Tuning a nanobody against a DUF3791 domain-containing protein

The starting design is a 118-residue nanobody (VHH) that sits against a mostly helical surface of its target, a DUF3791 domain-containing protein from Bacteroidales. Every binding verdict here comes from a prediction, with structures and outcomes alike computed rather than measured.

Target sequence: MMNKIRYINMCITEFGKKFGMEPHIAFNYLKEYKGIDFLNRYYEAEHQLSLNDAINDLISICKRNGGTVE

Starting nanobody: QVKLEESGGGLVQAGGSLRLSCAASGSTSSIKFVGWFRQAPGKEREFVADIYISTNATYYADSVKGRFTIYRDNYKNTVYLQMNSLKPEDTAVYYCNAIVKGSLGDYWGQGTQVTVSS

Backbone model:
């Protein structure tokens, strides 16, 4: 639970860093396009990946749900 | 590159069942996620279900939970959507989507029509 929350915050921050977004903007984008839901439901597999691989998964998951970033 | 082909759609009465298939071909060894989406005329495409291939973990939209089941079989390259207790509201074109490792995008099938009559 605490580890999942820390992991999700790390993904938000790193996604924002990659795309020049402040953390609250990155969070809003990831929430809107199902990225946060994805991290919650698939945490067990995703947190074992490199952060770069997890960010690439987020890019693709958000795009399939209507997101425009990347 | 990956190609997806949906099949199994058709006309069915309310309360009935259908099983959709999503067959993948091409560079399929790196598929990470397969999902089902649907789009009714005049509506936005909506998420139905997906499966994390390496773990078989699944997730469902609230509107189909308990009625639909996504799974893959022993062939690895085919994902199914079992749709039970079908309602007229389930009428839509159903699309399969795949996300591959290292891809910054996704692959879509051409869709299969499901029509549920009362």
């Amino acid at each position: 639970m605490m580890n999942k929350i820390r992991y999700i915050n790390m993904c938000i921050t790193e996604f924002g860093k990659k795309f020049g977004m402040e953390p609250h903007i990155a969070f809003n984008y990831l929430k809107e396009y199902k990225g946060i839901d994805f991290l919650n439901r698939y945490y067990e597999a995703e947190h074992q990946l490199s952060l770069n691989d997890a960010i690439n998964d987020l890019i693709s998951i958000c795009k399939r749900n209507g997101g425009t970033v990347e | 590159q990956v190609k997806l082909e949906e099949s199994g759609g058709g006309l069915v009465q309310a309360g009935g069942s259908l099983r959709l298939s999503c067959a993948a071909s091409g560079s399929t060894s790196s598929i990470k996620f397969v999902g089902w989406f649907r789009q009714a005329p005049g509506k936005e495409r909506e998420f139905v279900a997906d499966i994390y291939i390496s773990t078989n973990a699944t997730y469902y939209a609230d509107s189909v939970k308990g009625r639909f089941t996504i799974y893959r079989d022993n062939y690895k390259n085919t994902v199914y959507l079992q749709m039970n207790s079908l309602k007229p509201e389930d009428t839509a074109v159903y699309y399969c989507n795949a996300i591959v490792k290292g891809s910054l995008g996704d692959y879509w099938g051409q869709g299969t029509q499901v029509t549920v009559s009362s």

Residues are numbered sequentially along each chain, not by an antibody scheme.

All three of the binder's CDR loops take part. In CDR1, Lys32 forms a salt bridge with target Asp57, while Phe33 rests on that aspartate and on target Phe38. In CDR2, Asp50 pairs with the target's Arg41 and Arg64 and hydrogen-bonds to its Tyr42. Binder Tyr52 lies across target Tyr42, Ala45 and Glu46, and binder Ala57 and Tyr59 touch target Tyr42 and Arg41, respectively. CDR3 covers the target helix from Asn56 to Arg64, and that arginine is surrounded by the binder's Asn97, Ile99 and Asp106, along with framework residues Phe37 and Trp108.

Each round makes its substitutions in the working design, meaning the best one so far, and is judged against it.

Round 1 makes D106N in CDR3, and its effect on predicted binding is favorable. The aspartate leans on target Arg64 without forming a salt bridge. Asparagine keeps that contact and adds a hydrogen bond to the backbone of target Ser60, while binder Gly105 loses its backbone hydrogen bond to the same serine. An amide can donate to a backbone carbonyl, which a carboxylate cannot, and that may be the advantage. D106N is carried forward.

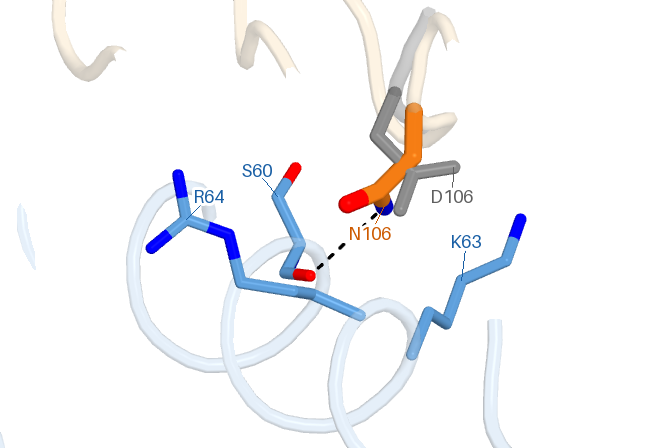
D106N beside target Ser60, Lys63 and Arg64, with the old side chain in gray, the new one in orange and target residues in blue. Here and below, any dashes link polar atoms that lie close in one sampled model; a bond that most other predictions lack is treated as absent in the text.

In round 2, once L104Y is introduced into CDR3, the modelled interaction stays about as strong as before. In the working design, the leucine touches target Ile59 and has a backbone hydrogen bond with Lys63. Tyrosine preserves both and also reaches target Asn56 and Glu70. Touching more of the target evidently need not make a better design, and Leu104 stays.

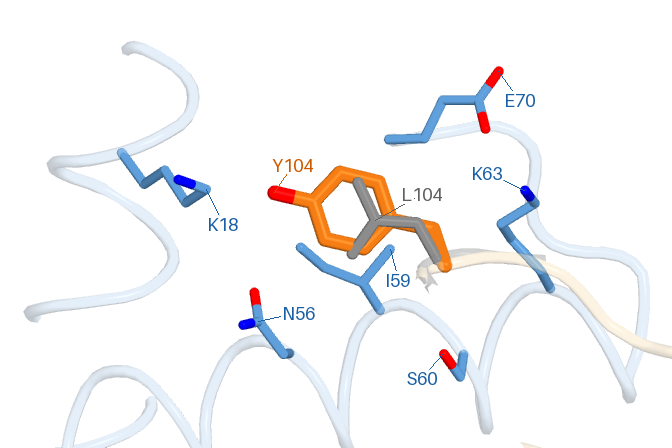
L104Y with nearby target residues, including Asn56, Ile59, Lys63 and Glu70.

Round 3 tries Y59Q in CDR2, and the model says it leaves the strength of the interface about the same. Glutamine keeps the tyrosine's contact with target Arg41 and adds packing and a backbone hydrogen bond with target Tyr42. Elsewhere, binder Phe37 meets target Asn65, and binder Asp50 and Thr58 gain backbone hydrogen bonds with target Tyr42 and Arg41, respectively. These additions bring no clear benefit, so the substitution is dropped.

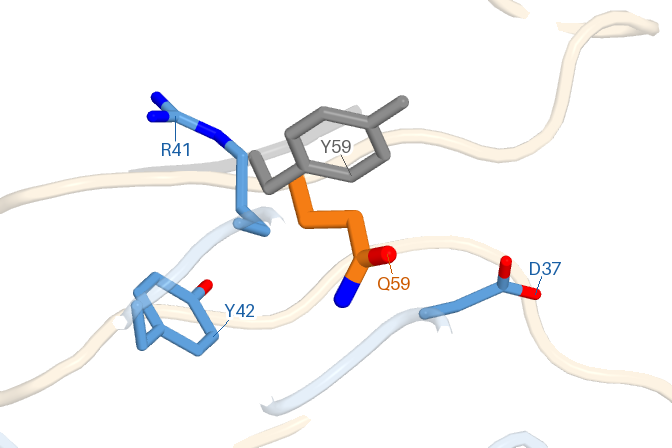
Y59Q next to target Asp37, Arg41 and Tyr42.

Introduce K32R in CDR1 and A57K in CDR2 together in round 4, and what you get is an improvement in predicted binding. Binder Lys32 pairs only with target Asp57, whereas arginine lies against that aspartate and forms salt bridges to both it and Glu46. Its broad guanidinium group is well suited to spanning neighboring carboxylates. At binder position 57, lysine rests on target Tyr42 just as alanine does. The added salt bridge is a plausible explanation, but neither substitution is tested alone, so the credit belongs to the pair. Both join the working design.

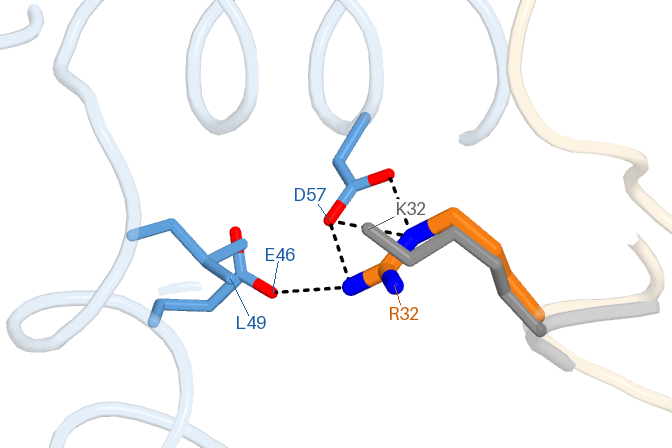
K32R among target Glu46, Leu49 and Asp57.

Round 5 combines Y52F in CDR2 with I99L in CDR3, and the pair is a large loss for predicted binding. In the working design, Tyr52 covers target Tyr42, Ala45 and Glu46 and hydrogen-bonds to the glutamate, while Ile99 fits against target Ser60, Ile61 and Arg64. The variant cannot be placed reliably on the target, so there are no new contacts to read. The missing hydroxyl, the different branching of leucine or both could be responsible. Conservative as they look, neither is kept.

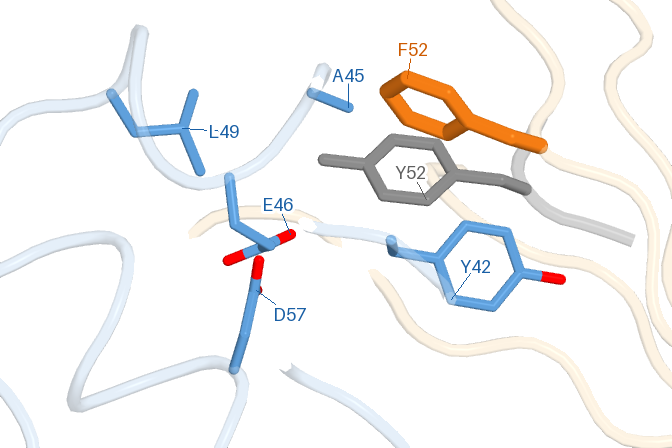
Y52F with target Tyr42, Ala45, Glu46, Leu49 and Asp57.

As far as predicted binding goes, G102Y in round 6 is neutral. This CDR3 glycine makes no lasting contact with the target, and neither does the tyrosine. The position appears to lie outside the interface, where a large ring has little to offer or disturb. Gly102 remains.

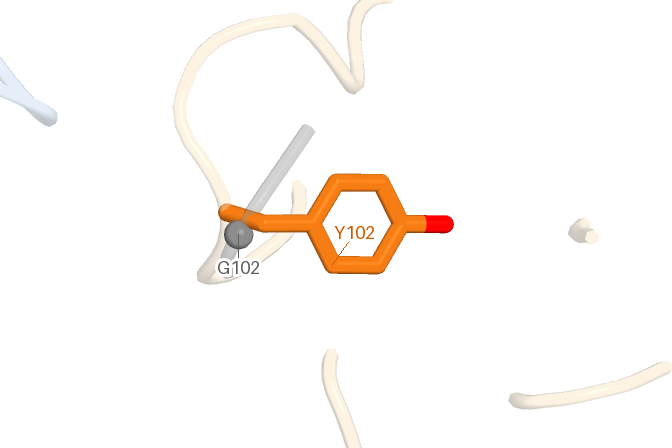
G102Y, with no target residue near enough to be drawn.

Round 7 makes Y52N, and the effect on computed binding is strongly detrimental. Asparagine still touches target Tyr42 but gives up the tyrosine's packing on Ala45 and Glu46 and its hydrogen bond to the latter. Binder Phe33 also loses contact with target Asp57. Asparagine can form hydrogen bonds, but it probably lacks the reach and the broad face to replace the ring here. The working design keeps Tyr52.

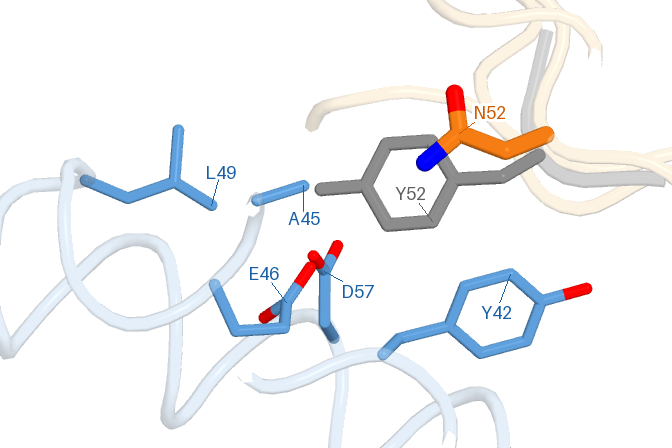
Y52N shown against target Tyr42, Ala45, Glu46, Leu49 and Asp57.

Once D50G and T58P are introduced into CDR2 in round 8, the predicted interaction weakens sharply. Binder Asp50 normally lies against target Tyr42, hydrogen-bonds to it and forms a salt bridge with Arg64, whereas binder Thr58 only grazes that tyrosine. No dependable bound arrangement emerges for the variant. Glycine removes the carboxylate and proline restricts the backbone, and this round alone cannot separate the two effects. Both are discarded.

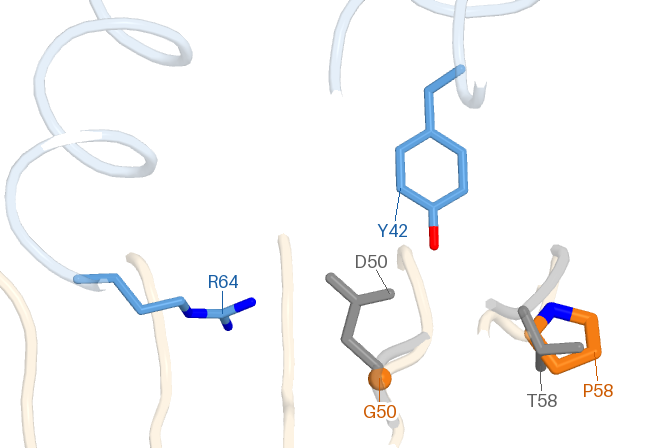
D50G and T58P overlaid on the earlier design's pose, near target Tyr42 and Arg64.

For round 9, the model says D50Y greatly weakens the interface. The variant has no trustworthy placement, so the explanation has to come from what is removed. Tyrosine cannot reproduce the aspartate's charge pairing with target Arg64, and its ring may also be too large for the space beside target Tyr42. Asp50 stays.

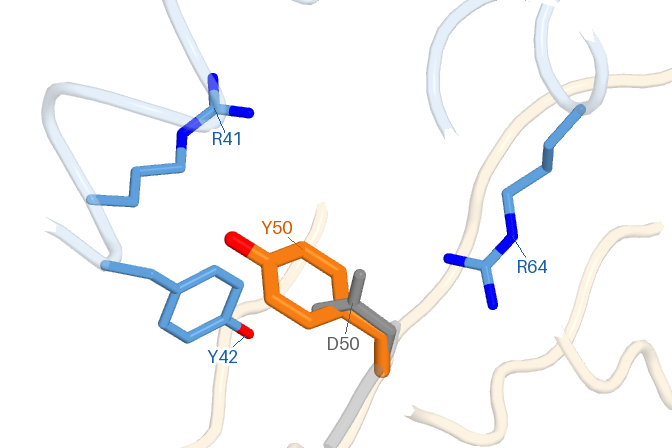
D50Y superimposed on the earlier design's pose, with target Arg41, Tyr42 and Arg64.

Put F33H into CDR1 in round 10 and you get a steep decline in expected binding. The phenylalanine sits against target Phe38, Tyr42 and Asp57. Histidine keeps the two aromatic neighbors and loses the aspartate. One reasonable reading is that a polar imidazole is costly to bury against this largely nonpolar patch, even though its flat shape resembles the original ring. The substitution is not adopted.

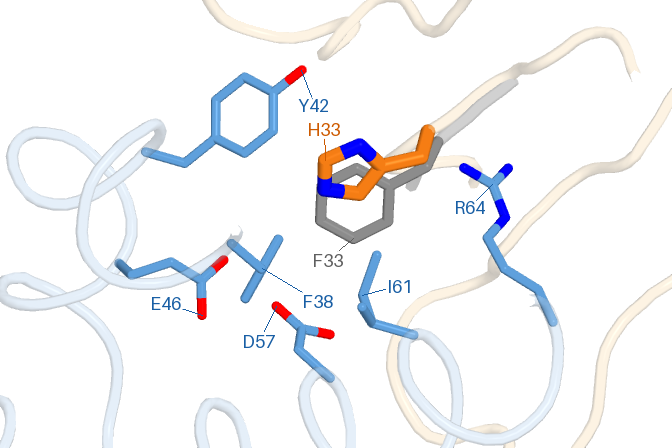
F33H with surrounding target residues, including Phe38, Tyr42, Asp57 and Ile61.

In round 11, D50G on its own is a large loss for modelled binding. Glycine has no side chain to offer target Tyr42 or Arg64, and again the binder finds no convincing position. This shows that D50G is enough to cause a drop like that of round 8, though it says nothing about whether T58P is tolerated. Since both a tiny and a bulky replacement fare badly, the carboxylate itself is probably what matters, and it is retained.

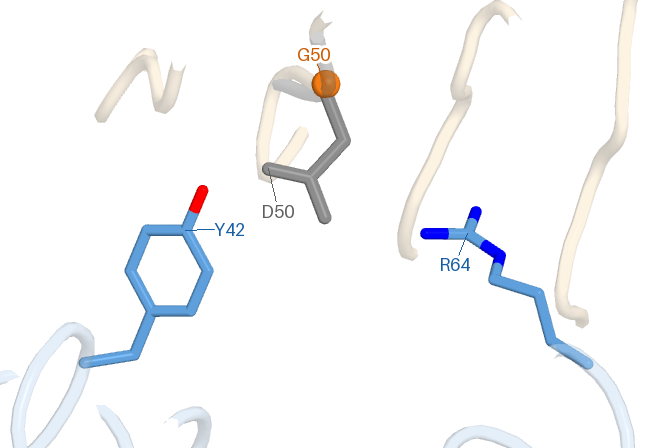
D50G laid over the earlier design's pose, beside target Tyr42 and Arg64.

Round 12 tries F33L, which is beneficial as far as predicted binding goes. Leucine holds on to target Phe38 and Tyr42 and lets go of Asp57. Meanwhile, binder Arg32 gains a contact with target Leu49, and binder Asn97 loses its hydrogen bond to target Arg64. Leucine and histidine touch the same target residues with opposite outcomes, so those contacts do not explain the difference, and losing Asp57 is unlikely to account for round 10 by itself. The likelier lesson is that position 33 suits a hydrophobic side chain, which need not be aromatic. F33L enters the working design.

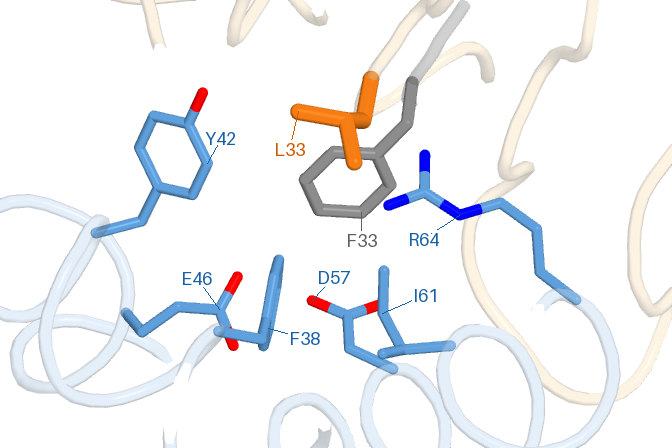
F33L among target residues including Phe38, Tyr42, Asp57 and Ile61.

The effect of Y59F on computed binding, in round 13, is neutral. By now binder Tyr59 rests on target Arg41 and has a backbone hydrogen bond with target Tyr42, and phenylalanine does the same. The hydroxyl seems dispensable, and given the similar result with glutamine, the ring may be too. Tyr59 is left in place.

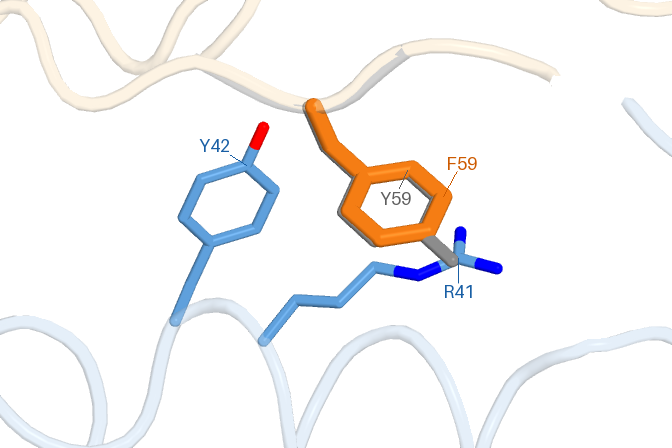
Y59F alongside target Arg41 and Tyr42.

Once round 14 brings in D50Y and I99T together, the modelled interaction becomes far weaker. The variant cannot be positioned with any certainty. Threonine puts a smaller, more polar group where isoleucine meets target Ser60, Ile61 and Arg64, which could be unfavorable. However, D50Y removes the salt bridge to target Arg64 and is already very damaging alone, so the cost of I99T is unknown. Neither is carried forward.

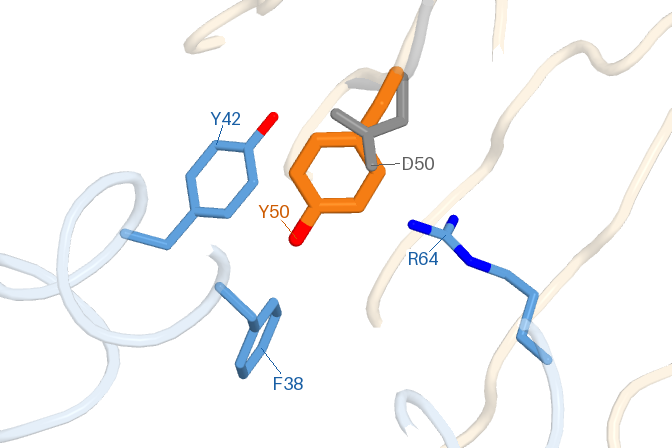
D50Y placed on the earlier design's pose, with target Phe38, Tyr42 and Arg64.

Round 15 makes G105F in CDR3, and the model says the interface holds up about as well as before. Glycine only brushes target Ser60, and phenylalanine makes similarly faint contact with Ser60 and Lys63. There seems to be room for the ring but no pocket to reward it. The working design keeps Gly105.

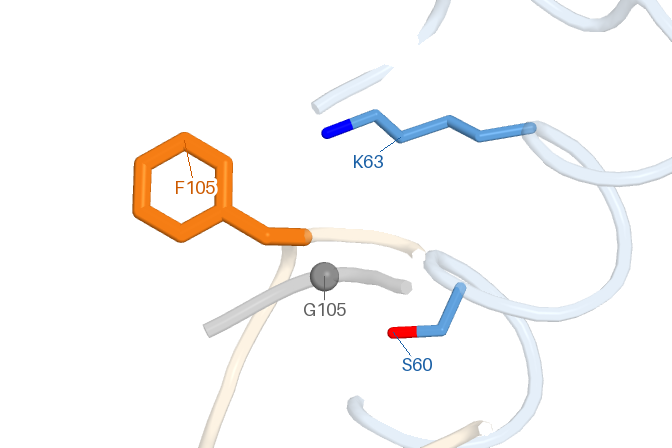
G105F near target Ser60 and Lys63.

Introduce R32Y in round 16 and the result is a major decline in predicted binding. Arginine bridges target Glu46 and Asp57 and touches Leu49. Tyrosine settles against target Phe38 and Asp57 and hydrogen-bonds to the aspartate, but the salt bridges and the leucine contact are gone. A neutral hydroxyl is apparently a poor substitute for a positive charge between these acidic residues. Arg32 stays.

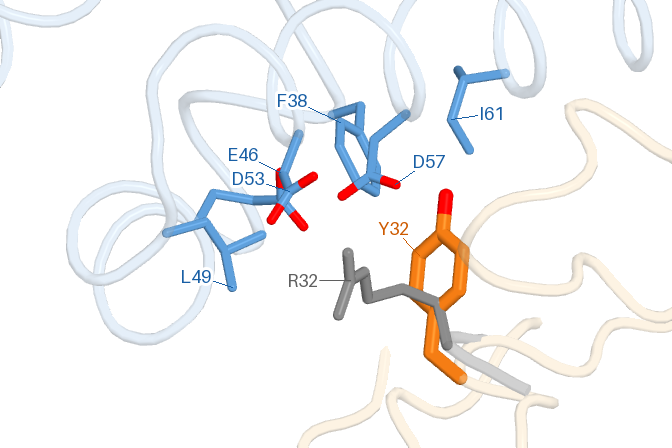
R32Y with target residues including Phe38, Glu46, Leu49 and Asp57.

In round 17, Y52V is a heavy loss for expected binding. The tyrosine at this stage spans target Phe38, Tyr42, Ala45 and Glu46 and hydrogen-bonds to the glutamate, while valine reaches only Tyr42. Nearby, binder Leu33 loses target Phe38, binder Asp50 stops packing against target Tyr42, and binder Lys57 loses a hydrogen bond to the backbone of target Arg41. Binder Asn97 regains its hydrogen bond to target Arg64, which does not make up the difference. As with asparagine, a short side chain seems to leave this surface uncovered and unsettle its neighbors, so Tyr52 is kept.

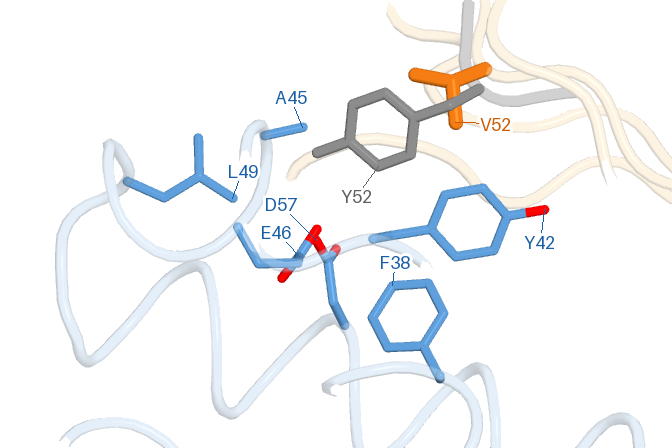
Y52V with target Phe38, Tyr42, Ala45, Glu46, Leu49 and Asp57.

The best design overall is the one from round 12, carrying K32R, F33L, A57K and D106N. It is predicted to bind far better than the starting nanobody, and its interface is modelled with confidence.

Final sequence: QVKLEESGGGLVQAGGSLRLSCAASGSTSSIRLVGWFRQAPGKEREFVADIYISTNKTYYADSVKGRFTIYRDNYKNTVYLQMNSLKPEDTAVYYCNAIVKGSLGNYWGQGTQVTVSS

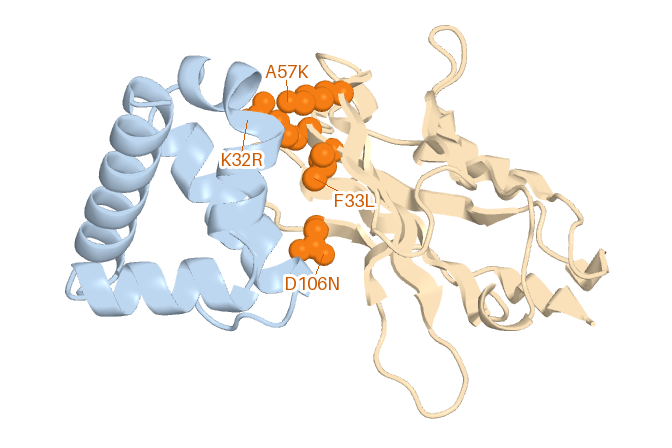
The whole final complex, with the target in pale blue, the binder in pale orange and the side chains that differ from the start as orange spheres.

Against this target, the predictions favor matched charges around a closely covered aromatic patch. On the binder, that means arginine at 32 between target Glu46 and Asp57, and aspartate at 50 to engage target Arg64 and Tyr42. Position 33 does best with leucine against target Phe38 and Tyr42, and position 52 with a tyrosine that covers the same patch and hydrogen-bonds to Glu46. Asparagine is preferred to aspartate at 106, where it bonds to the backbone of target Ser60 and joins binder Phe37, Asn97, Ile99 and Trp108 around target Arg64. Binder Lys57 and Ile99 are reasonable to keep, although neither position is varied alone.

The predictions argue against removing the charge at binder position 32 or 50, putting a polar ring at 33, or shortening the side chain at 52. They also disfavor Y52F and I99L in combination. Positions 59, 102, 104 and 105 tolerate the substitutions tried, but adding aromatic bulk at those CDR3 sites brings no predicted gain in binding.